Walking through a nanobody's mutations against *Treponema pallidum* holo-[acyl-carrier-protein] synthase

The target is holo-[acyl-carrier-protein] synthase from *Treponema pallidum* subsp. *pallidum*, the enzyme that attaches the phosphopantetheine arm to acyl carrier protein. The binder is a nanobody, numbered sequentially along the chain shown, not by an antibody scheme.

Target sequence: MIIGVGIDIVEIERFVSWTHNVRLLRRFFHQEEIVDFFKNHMRAQFLATRFAAKEAFGKALGTGLRNMELRNIRVCQNGWGKPRLEVYGAAQAMLAATGGTHIQVSLTHEREVASAIVIIEGEPL
Starting nanobody: QVQLVESGGGLVQAGGSLRLSCAASGFTYTNLNYYWYRQAPGKEREWVAAIVSDGDWIEYADSVKGRFTISRDNAKNTVYLQMNSLKPEDTAVYYCYVYDKGRYWGQGTQVTVSA

In silico complex, binder last:
């Protein structure tokens, strides 16, 4: 059962100045996302899509990102390259509070914008 | 003015070791973030290791984890890559990379690992 759906779009230009700002990266991205960013040649669109996914997750919860650290919402890939979200700490607690058990995510970007959609599945409480 | 110079490459047999150096000069700041990349013939340049946050944070690519060690000497503005247990697939040109108000690459140092 779908508990919530969120979509977000961000401008990639916003993240150009973030690409070599380690303090911002550590504040808003999970350590493993930053390792993947290094592998992606530090491209701004990589950060933009992940940030959009975190925002979309907050929208899918219905609470926004209130009382959550964005670095605890991680975009990762399975063995087929399909993205998925893992959540930790307060983000995990908020997911559980909605009855959410599974998170679907899709990411895309063009030259100027990045977008993400998040679907939370489970049994509403 | 701003310059990155890699050294320490060479020919080594599999299982051997090399230590790469990257000397940074002309930069205003001494707390640079250093990255090692490598490029094998016919392949895209790939990330190898990073030492950031004034040495507080070190990361490695999975393919080199446990075999390579990145370190720095702030007094010399130099970053090192100690490469142990070398494999033929480690054969590549190794590049030092720094961002400081722009992207700076060294010229590269060749590492060749023979079977």
């Amino acid at each position: 059962m779908i508990i919530g759906v969120g979509i977000d779009i961000v401008e990639i230009e916003r993240f150009v100045s973030w690409t070599h700002n380690v303090r911002l990266l550590r504040r808003f991205f999970h350590q493993e996302e930053i390792v993947d960013f290094f592998k992606n040649h530090m491209r701004a669109q990589f950060l933009a899509t992940r940030f959009a996914a975190k925002e979309a997750f907050g929208k899918a919860l219905g609470t926004g990102l209130r009382n959550m650290e964005l670095r605890n919402i991680r975009v990762c890939q399975n063995g087929w390259g399909k993205p998925r979200l893992e959540v930790y700490g307060a983000a995990q607690a908020m997911l559980a509070a909605t009855g959410g058990t599974h998170i679907q995510v899709s990411l895309t970007h063009e030259r100027e914008v990045a977008s993400a959609i998040v679907i939370i599945e489970g049994e509403p409480l | 003015q701003v310059q990155l110079v890699e050294s320490g490459g060479g020919l080594v047999q599999a299982g051997g070791s090399l230590r790469l150096s990257c000397a940074a000069s002309g930069f205003t700041y001494t707390n640079l973030n250093y990255y090692w990349y490598r490029q094998a013939p016919g392949k895209e340049r790939e990330w190898v290791a990073a030492i950031v946050s004034d040495g507080d944070w070190i990361e490695y690519a999975d393919s080199v984890k446990g075999r390579f060690t990145i370190s720095r000497d702030n007094a010399k503005n130099t970053v090192y890559l100690q490469m142990n247990s070398l494999k033929p697939e480690d054969t590549a040109v190794y590049y030092c990379y720094v961002y400081d108000k722009g992207r700076y690459w060294g010229q590269g140092t060749q590492v060749t690992v023979s079977a």

The site on the target is mostly helical. Val22, Leu25, Ile34, Val35 and Phe38 offer greasy surface, with Met42 in a nearby loop. Around them sit polar or charged groups: Thr19, His20, Asn21, Arg23, Arg26, Gln31 and Lys39. In the starting nanobody, CDR2 covers much of this surface: Trp57 lies against Val22, Arg26, Gln31 and Ile34, Val52 touches Val22, and Glu59 hydrogen-bonds to Gln31. Tyr35 in CDR1 and Trp47 in the framework both meet Phe38, while Tyr97 and Tyr99 in CDR3 reach His20.

The structures and the outcomes here are all computed; nobody has tested any of these effects at the bench. "The reference" means the best design so far, and each variant is compared with it.

1. The variant Trp57Asn/Arg103Tyr is predicted to diminish binding strongly, so the starting design stays the reference. Trp57 is the broad CDR2 contact with target Val22, Arg26, Gln31 and Ile34; Arg103, in CDR3, only grazes Met42. The model gives no dependable placement for the variant, so its new contacts can't be read. Asn is small and polar, which probably suits this greasy patch poorly, but the pair can't be separated.

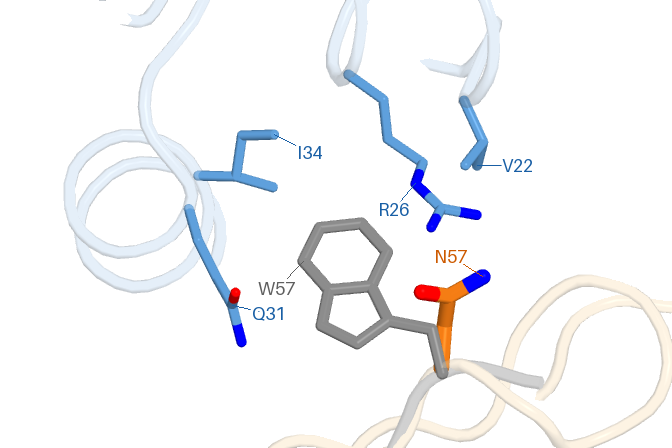
Trp57Asn laid onto the earlier design's pose, with the old side chain gray, the new one orange, and target Val22, Arg26, Gln31 and Ile34 blue. In every panel, a dashed line is a polar contact in that particular model; the discussion ignores those that don't recur across predictions.

2. Tyr35Trp/Tyr97Trp is predicted to diminish binding, and the reference is unchanged. In CDR1, Trp35 keeps the contacts Tyr35 had with target Phe38 and Met42. In CDR3, Tyr97 gives up its hydrogen bond to His20, and Trp97 rests on Met42 instead. Swapping a polar contact for a greasy one may be part of the cost, though the two mutations come together.

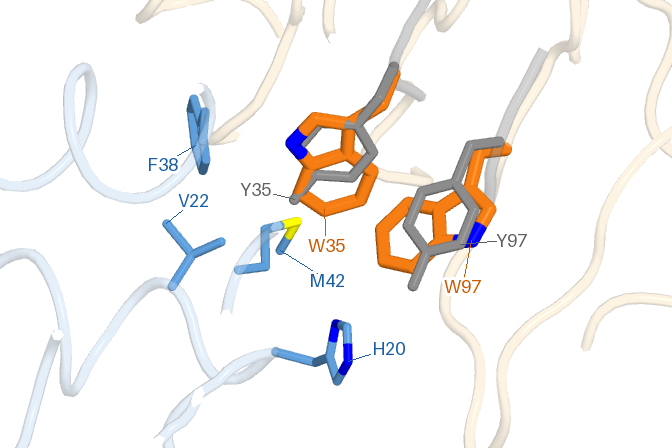
Tyr35Trp and Tyr97Trp, with target His20, Val22, Phe38 and Met42.

3. With Val52Thr/Arg103Asp, the model is again predicted to diminish binding by a large margin, and the mutations are dropped. Val52 sits in CDR2 against target Val22, and Arg103 has only its marginal touch on Met42. No trustworthy pose comes back. Thr is close to Val in size but more polar, and Asp reverses the charge at 103; the contacts don't say which change matters.

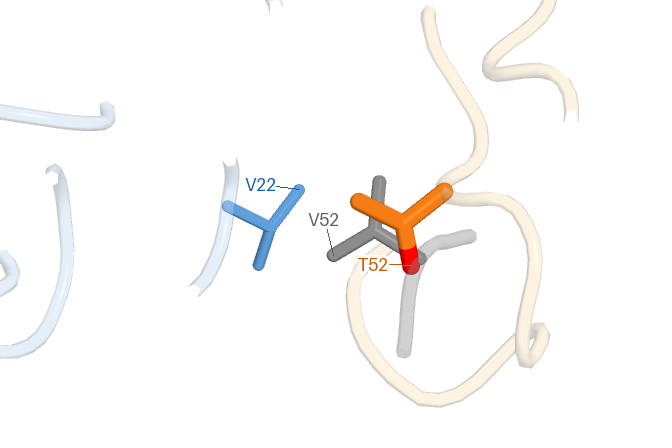
Val52Thr, with target Val22.

4. Asn33Arg/Trp57Asn is predicted to diminish binding strongly, so the reference holds. Asn33, in CDR1, makes only slight contact with target Val22, while Trp57 has its wide CDR2 contact. Neither new side chain can be placed with confidence. Losing the large aromatic at 57 is a reasonable suspect, but the effect of Arg33 can't be split from it.

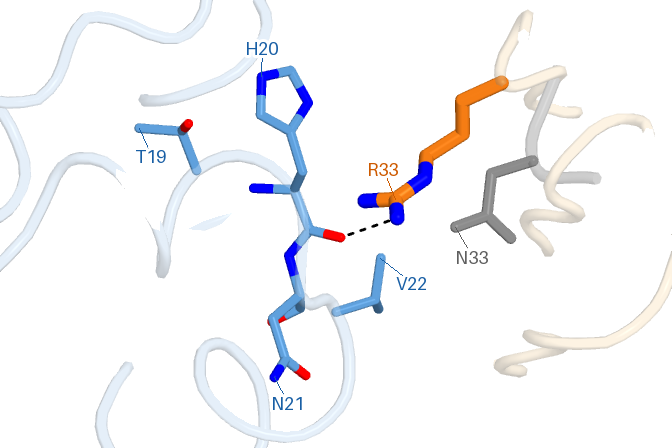
Asn33Arg, with target Thr19, His20, Asn21 and Val22.

5. Tyr99Asn, a single mutation in CDR3, is predicted to boost binding and becomes the new reference. Tyr99 lay against target His20. Asn99 still does, also touches Met42, and its side chain hydrogen-bonds to the backbone of Thr19. Tyr97 loses its hydrogen bond to His20 along the way. A compact polar side chain seems to fit this polar edge, and the new bond may outweigh the lost one.

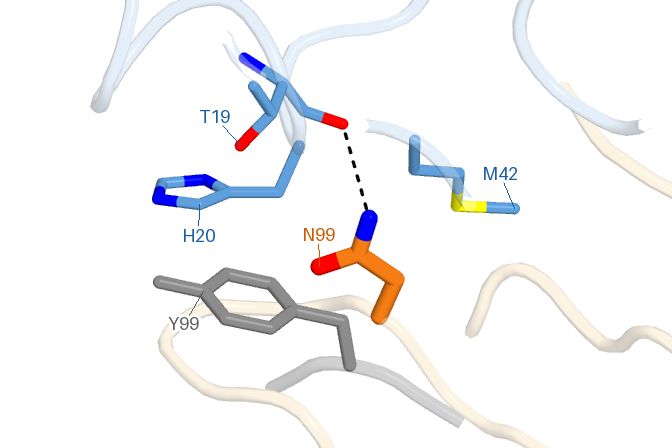
Tyr99Asn, with target Thr19, His20 and Met42.

6. Val52Ala/Tyr97Phe/Asn99Asp is predicted to diminish binding strongly, so Asn99 stays. In the reference, Val52 touches target Val22, Tyr97 rests on Met42, and Asn99 has its bond to the Thr19 backbone. The model offers no reliable pose for the triple variant. It trims a greasy side chain, removes a hydroxyl and adds a negative charge, and nothing here shows which of these is to blame.

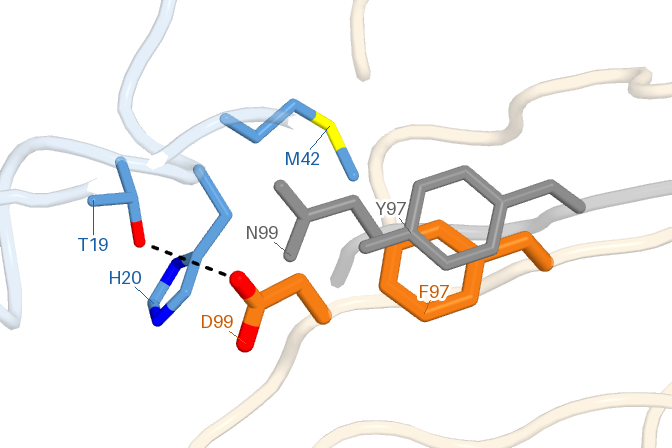
Asn99Asp and Tyr97Phe, with target Thr19, His20 and Met42.

7. Glu59Ile, in CDR2, is predicted to boost binding, and it is carried forward. Glu59 hydrogen-bonded to target Gln31 and touched Val35. Ile59 gives up both and settles on Phe38, while the side chain of Arg103 gains a hydrogen bond to the backbone of His41. The likely reason is that a greasy side chain suits the neighborhood of Phe38 better than a charged one.

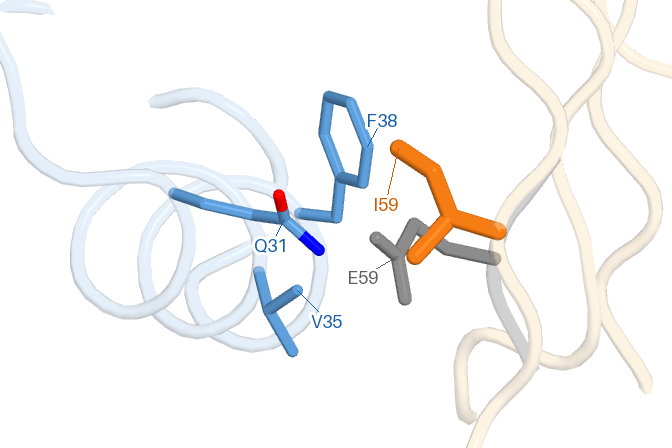
Glu59Ile, with target Gln31, Val35 and Phe38.

8. Trp57Tyr, on its own this time, is predicted to diminish binding strongly, and the reference keeps Trp57. Tyr57 holds on to target Arg26 but loses Val22, Gln31 and Ile34. Ile59 picks up Val35, while Trp47 lets go of that residue and Arg103 loses a hydrogen bond to the Met42 backbone. Tyr is aromatic too, but smaller, and it probably can't cover the same surface.

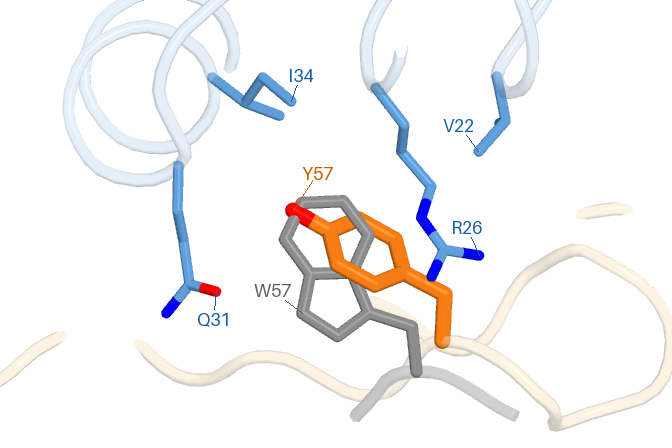
Trp57Tyr, with target Val22, Arg26, Gln31 and Ile34.

9. Asn33Phe/Trp57Tyr is predicted to diminish binding strongly as well, and neither mutation is kept. Asn33 has only its faint contact with target Val22, and Trp57 its broad one. The variant has no dependable pose, so whether Phe33 finds a partner can't be seen. The smaller ring at 57 is a plausible cause, since that change alone is costly in the same reference.

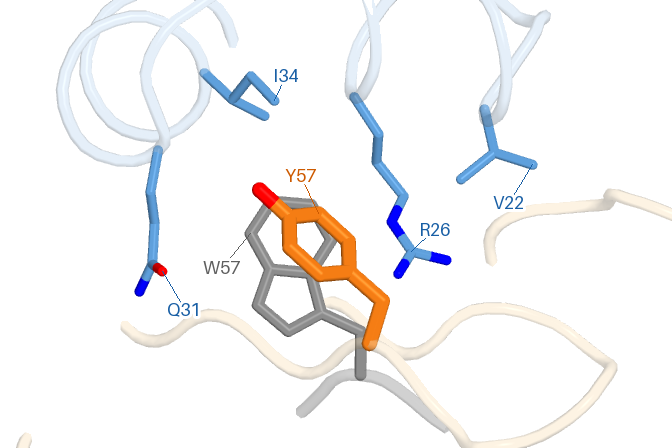
Trp57Tyr, with target Val22, Arg26, Gln31 and Ile34.

10. Leu32Val/Asn33Phe/Asn99Arg is predicted to boost binding, and all three mutations enter the reference. In CDR1, Phe33 now lies against target Val22 and Phe38, and Val32 just reaches Val22. In CDR3, Arg99 keeps His20 but loses Met42 and the bond to the Thr19 backbone, while Asp100 gains a backbone hydrogen bond to His20. Trp57 trades Gln31 for Leu25, and hydrogen bonds from Tyr37 and Arg103 disappear. Added greasy contact from Phe33 may help, but the three aren't isolated.

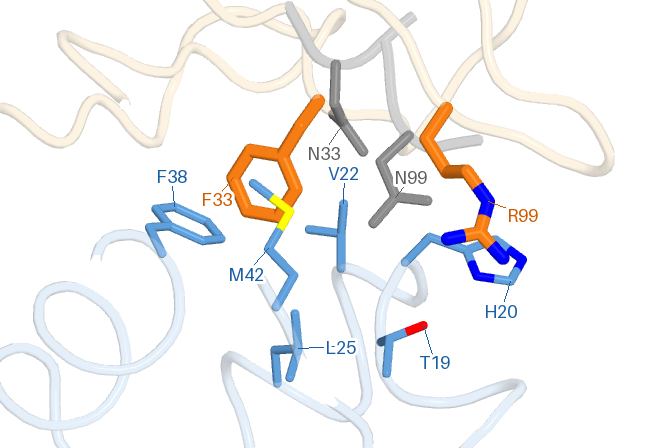
Asn99Arg and Asn33Phe, with target Thr19, His20, Val22, Leu25, Phe38 and Met42.

11. Trp57Tyr, retried in the new reference, is predicted to diminish binding strongly and is not adopted. Trp57 covers target Val22, Leu25, Arg26 and Ile34 here; Tyr57 keeps only Arg26 and Ile34. Ile59 gains a contact with Ile34, which evidently doesn't make up the difference in the model. Again, the smaller aromatic probably leaves greasy surface uncovered.

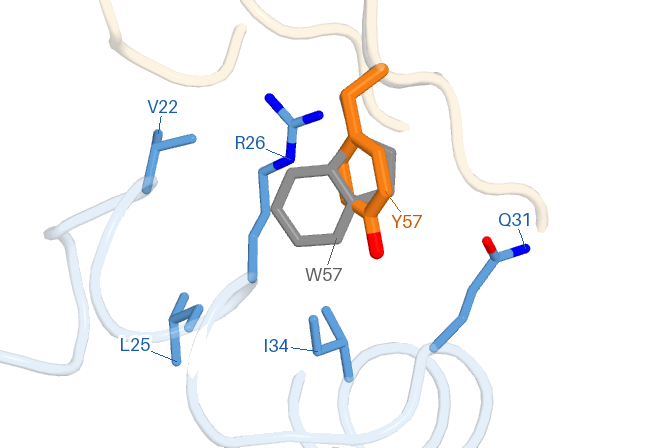
Trp57Tyr, with target Val22, Leu25, Arg26, Gln31 and Ile34.

12. Trp57Tyr/Gly102Asp is predicted to diminish binding strongly, leaving the reference as it was. Tyr57 retains only target Arg26, while Ile59 gains Ile34 and Val35. Position 102, in CDR3, has no steady target contact as Gly or as Asp. The loss fits the reduced cover at 57, and the contacts show no separate role for Asp102.

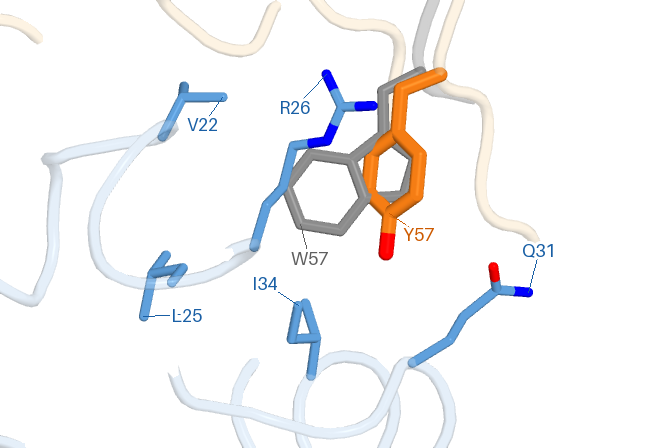
Trp57Tyr, with target Val22, Leu25, Arg26, Gln31 and Ile34.

13. Val52Ser/Arg103Glu is predicted to boost binding, and both mutations join the reference. Ser52 still touches target Val22, and position 103 has no steady contact before or after. The visible change is at Asn31 in CDR1, which now hydrogen-bonds to Asn21 and, through both its backbone and its side chain, to the backbone of Val22. The smaller Ser may leave CDR1 room to settle, but that is a guess, and Glu103 could contribute too.

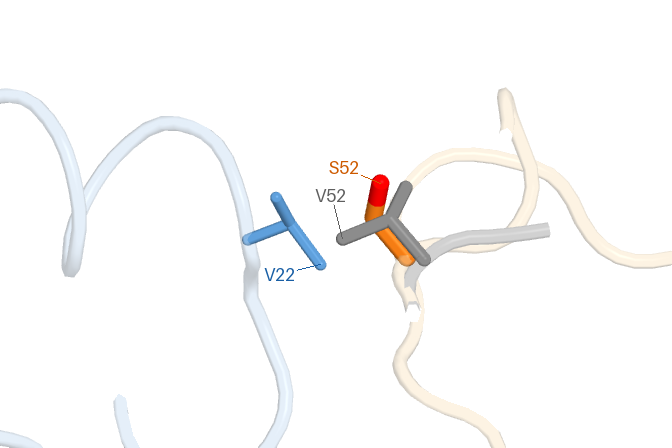
Val52Ser, with target Val22.

14. Asn31His/Ala50Phe/Arg99Lys is predicted to diminish binding strongly, so none of it is kept. His31 loses every steady contact Asn31 had, including the hydrogen bonds to target Asn21 and Val22. Phe50, in CDR2, adds Val22 to its Phe38 contact, and Lys99 adds Met42 to His20. Meanwhile Phe33 loses Phe38, Ser52 loses Val22 and Trp57 loses Leu25. The bulk of Phe50 may disturb its neighbors, though the mutations can't be separated.

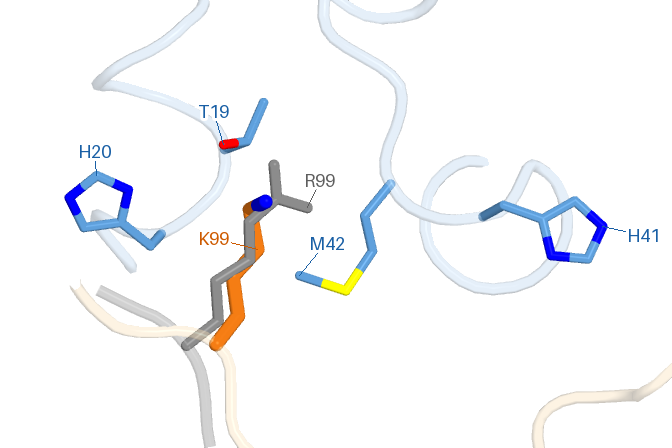
Arg99Lys, with target Thr19, His20, His41 and Met42.

15. Phe33Asp, a single CDR1 mutation, is predicted to diminish binding strongly, and Phe33 stays. Asp33 still touches target Val22 but loses Phe38, and the hydrogen bonds from Asn31 to Asn21 and Val22 vanish. Trp57 gains Phe38, while Ile59 gains Gln31 and Val35, without rescuing the prediction. A charged side chain is likely a poor match for greasy Val22 and Phe38.

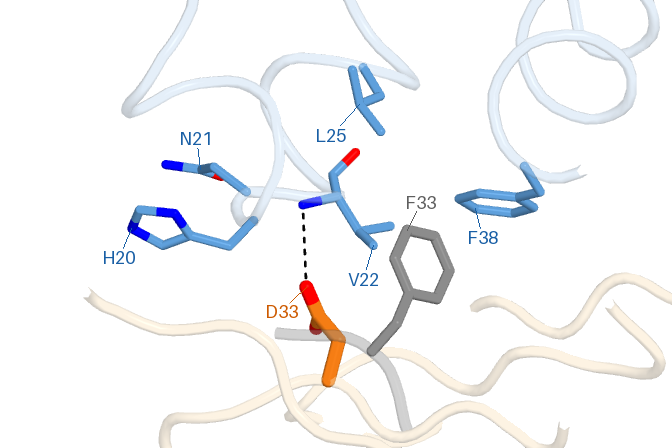
Phe33Asp, with target His20, Asn21, Val22, Leu25 and Phe38.

16. Ser52His, also tested alone, is predicted to diminish binding strongly, so the reference keeps Ser52. His52 still touches target Val22, so the direct contact survives. What goes is the set of hydrogen bonds from Asn31 to Asn21 and Val22. The larger ring probably crowds this part of the interface.

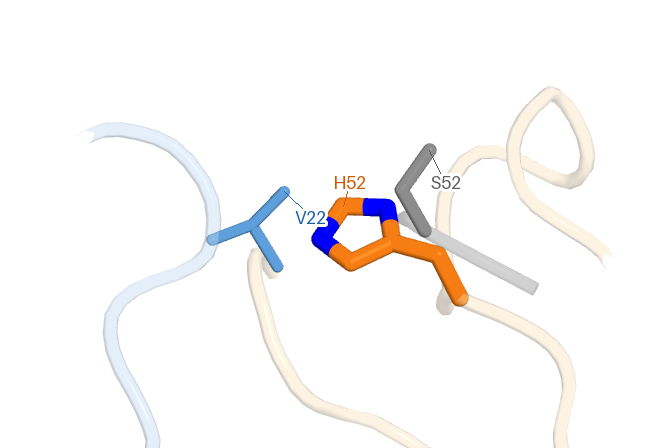
Ser52His, with target Val22.

The best design is therefore the variant from paragraph 13. It carries Leu32Val, Asn33Phe, Val52Ser, Glu59Ile, Tyr99Arg and Arg103Glu relative to the start, and is predicted to bind far better than the starting nanobody.

Final nanobody: QVQLVESGGGLVQAGGSLRLSCAASGFTYTNVFYYWYRQAPGKEREWVAAISSDGDWIIYADSVKGRFTISRDNAKNTVYLQMNSLKPEDTAVYYCYVRDKGEYWGQGTQVTVSA

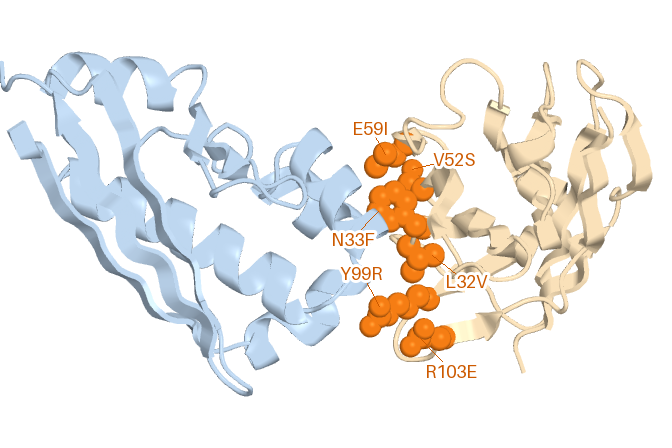
The whole final complex, with the target pale blue, the binder pale orange, and the side chains that differ from the start shown as orange spheres.

What does this target want from a binder? The predictions favor a large aromatic at 57 above all: Trp spans target Val22, Leu25, Arg26 and Ile34, and Tyr alone is costly in two different references. They favor greasy side chains facing Phe38, with Ile59 better than Glu59 on its own. Phe33 suits Val22 and Phe38, and Asp33 alone is costly, but Phe33's own gain was never isolated. Keep Tyr35 against Phe38 and Met42.

Position 52 favors something small: Ser works in the best design and His alone does not, while Thr and Ala appear only in losing combinations. Keep Asn31, whose hydrogen bonds to Asn21 and Val22 vanish in three losing variants. Near His20, Asn99 beats Tyr99 directly; Arg99 arrives in a winning combination, so its own share is unknown, as is the harm from Asp99 or Lys99. Position 103 makes no steady contact in the final model, so the value of Glu103 remains open. Above all, avoid shrinking Trp57, putting charge at 33, or adding bulk at 52.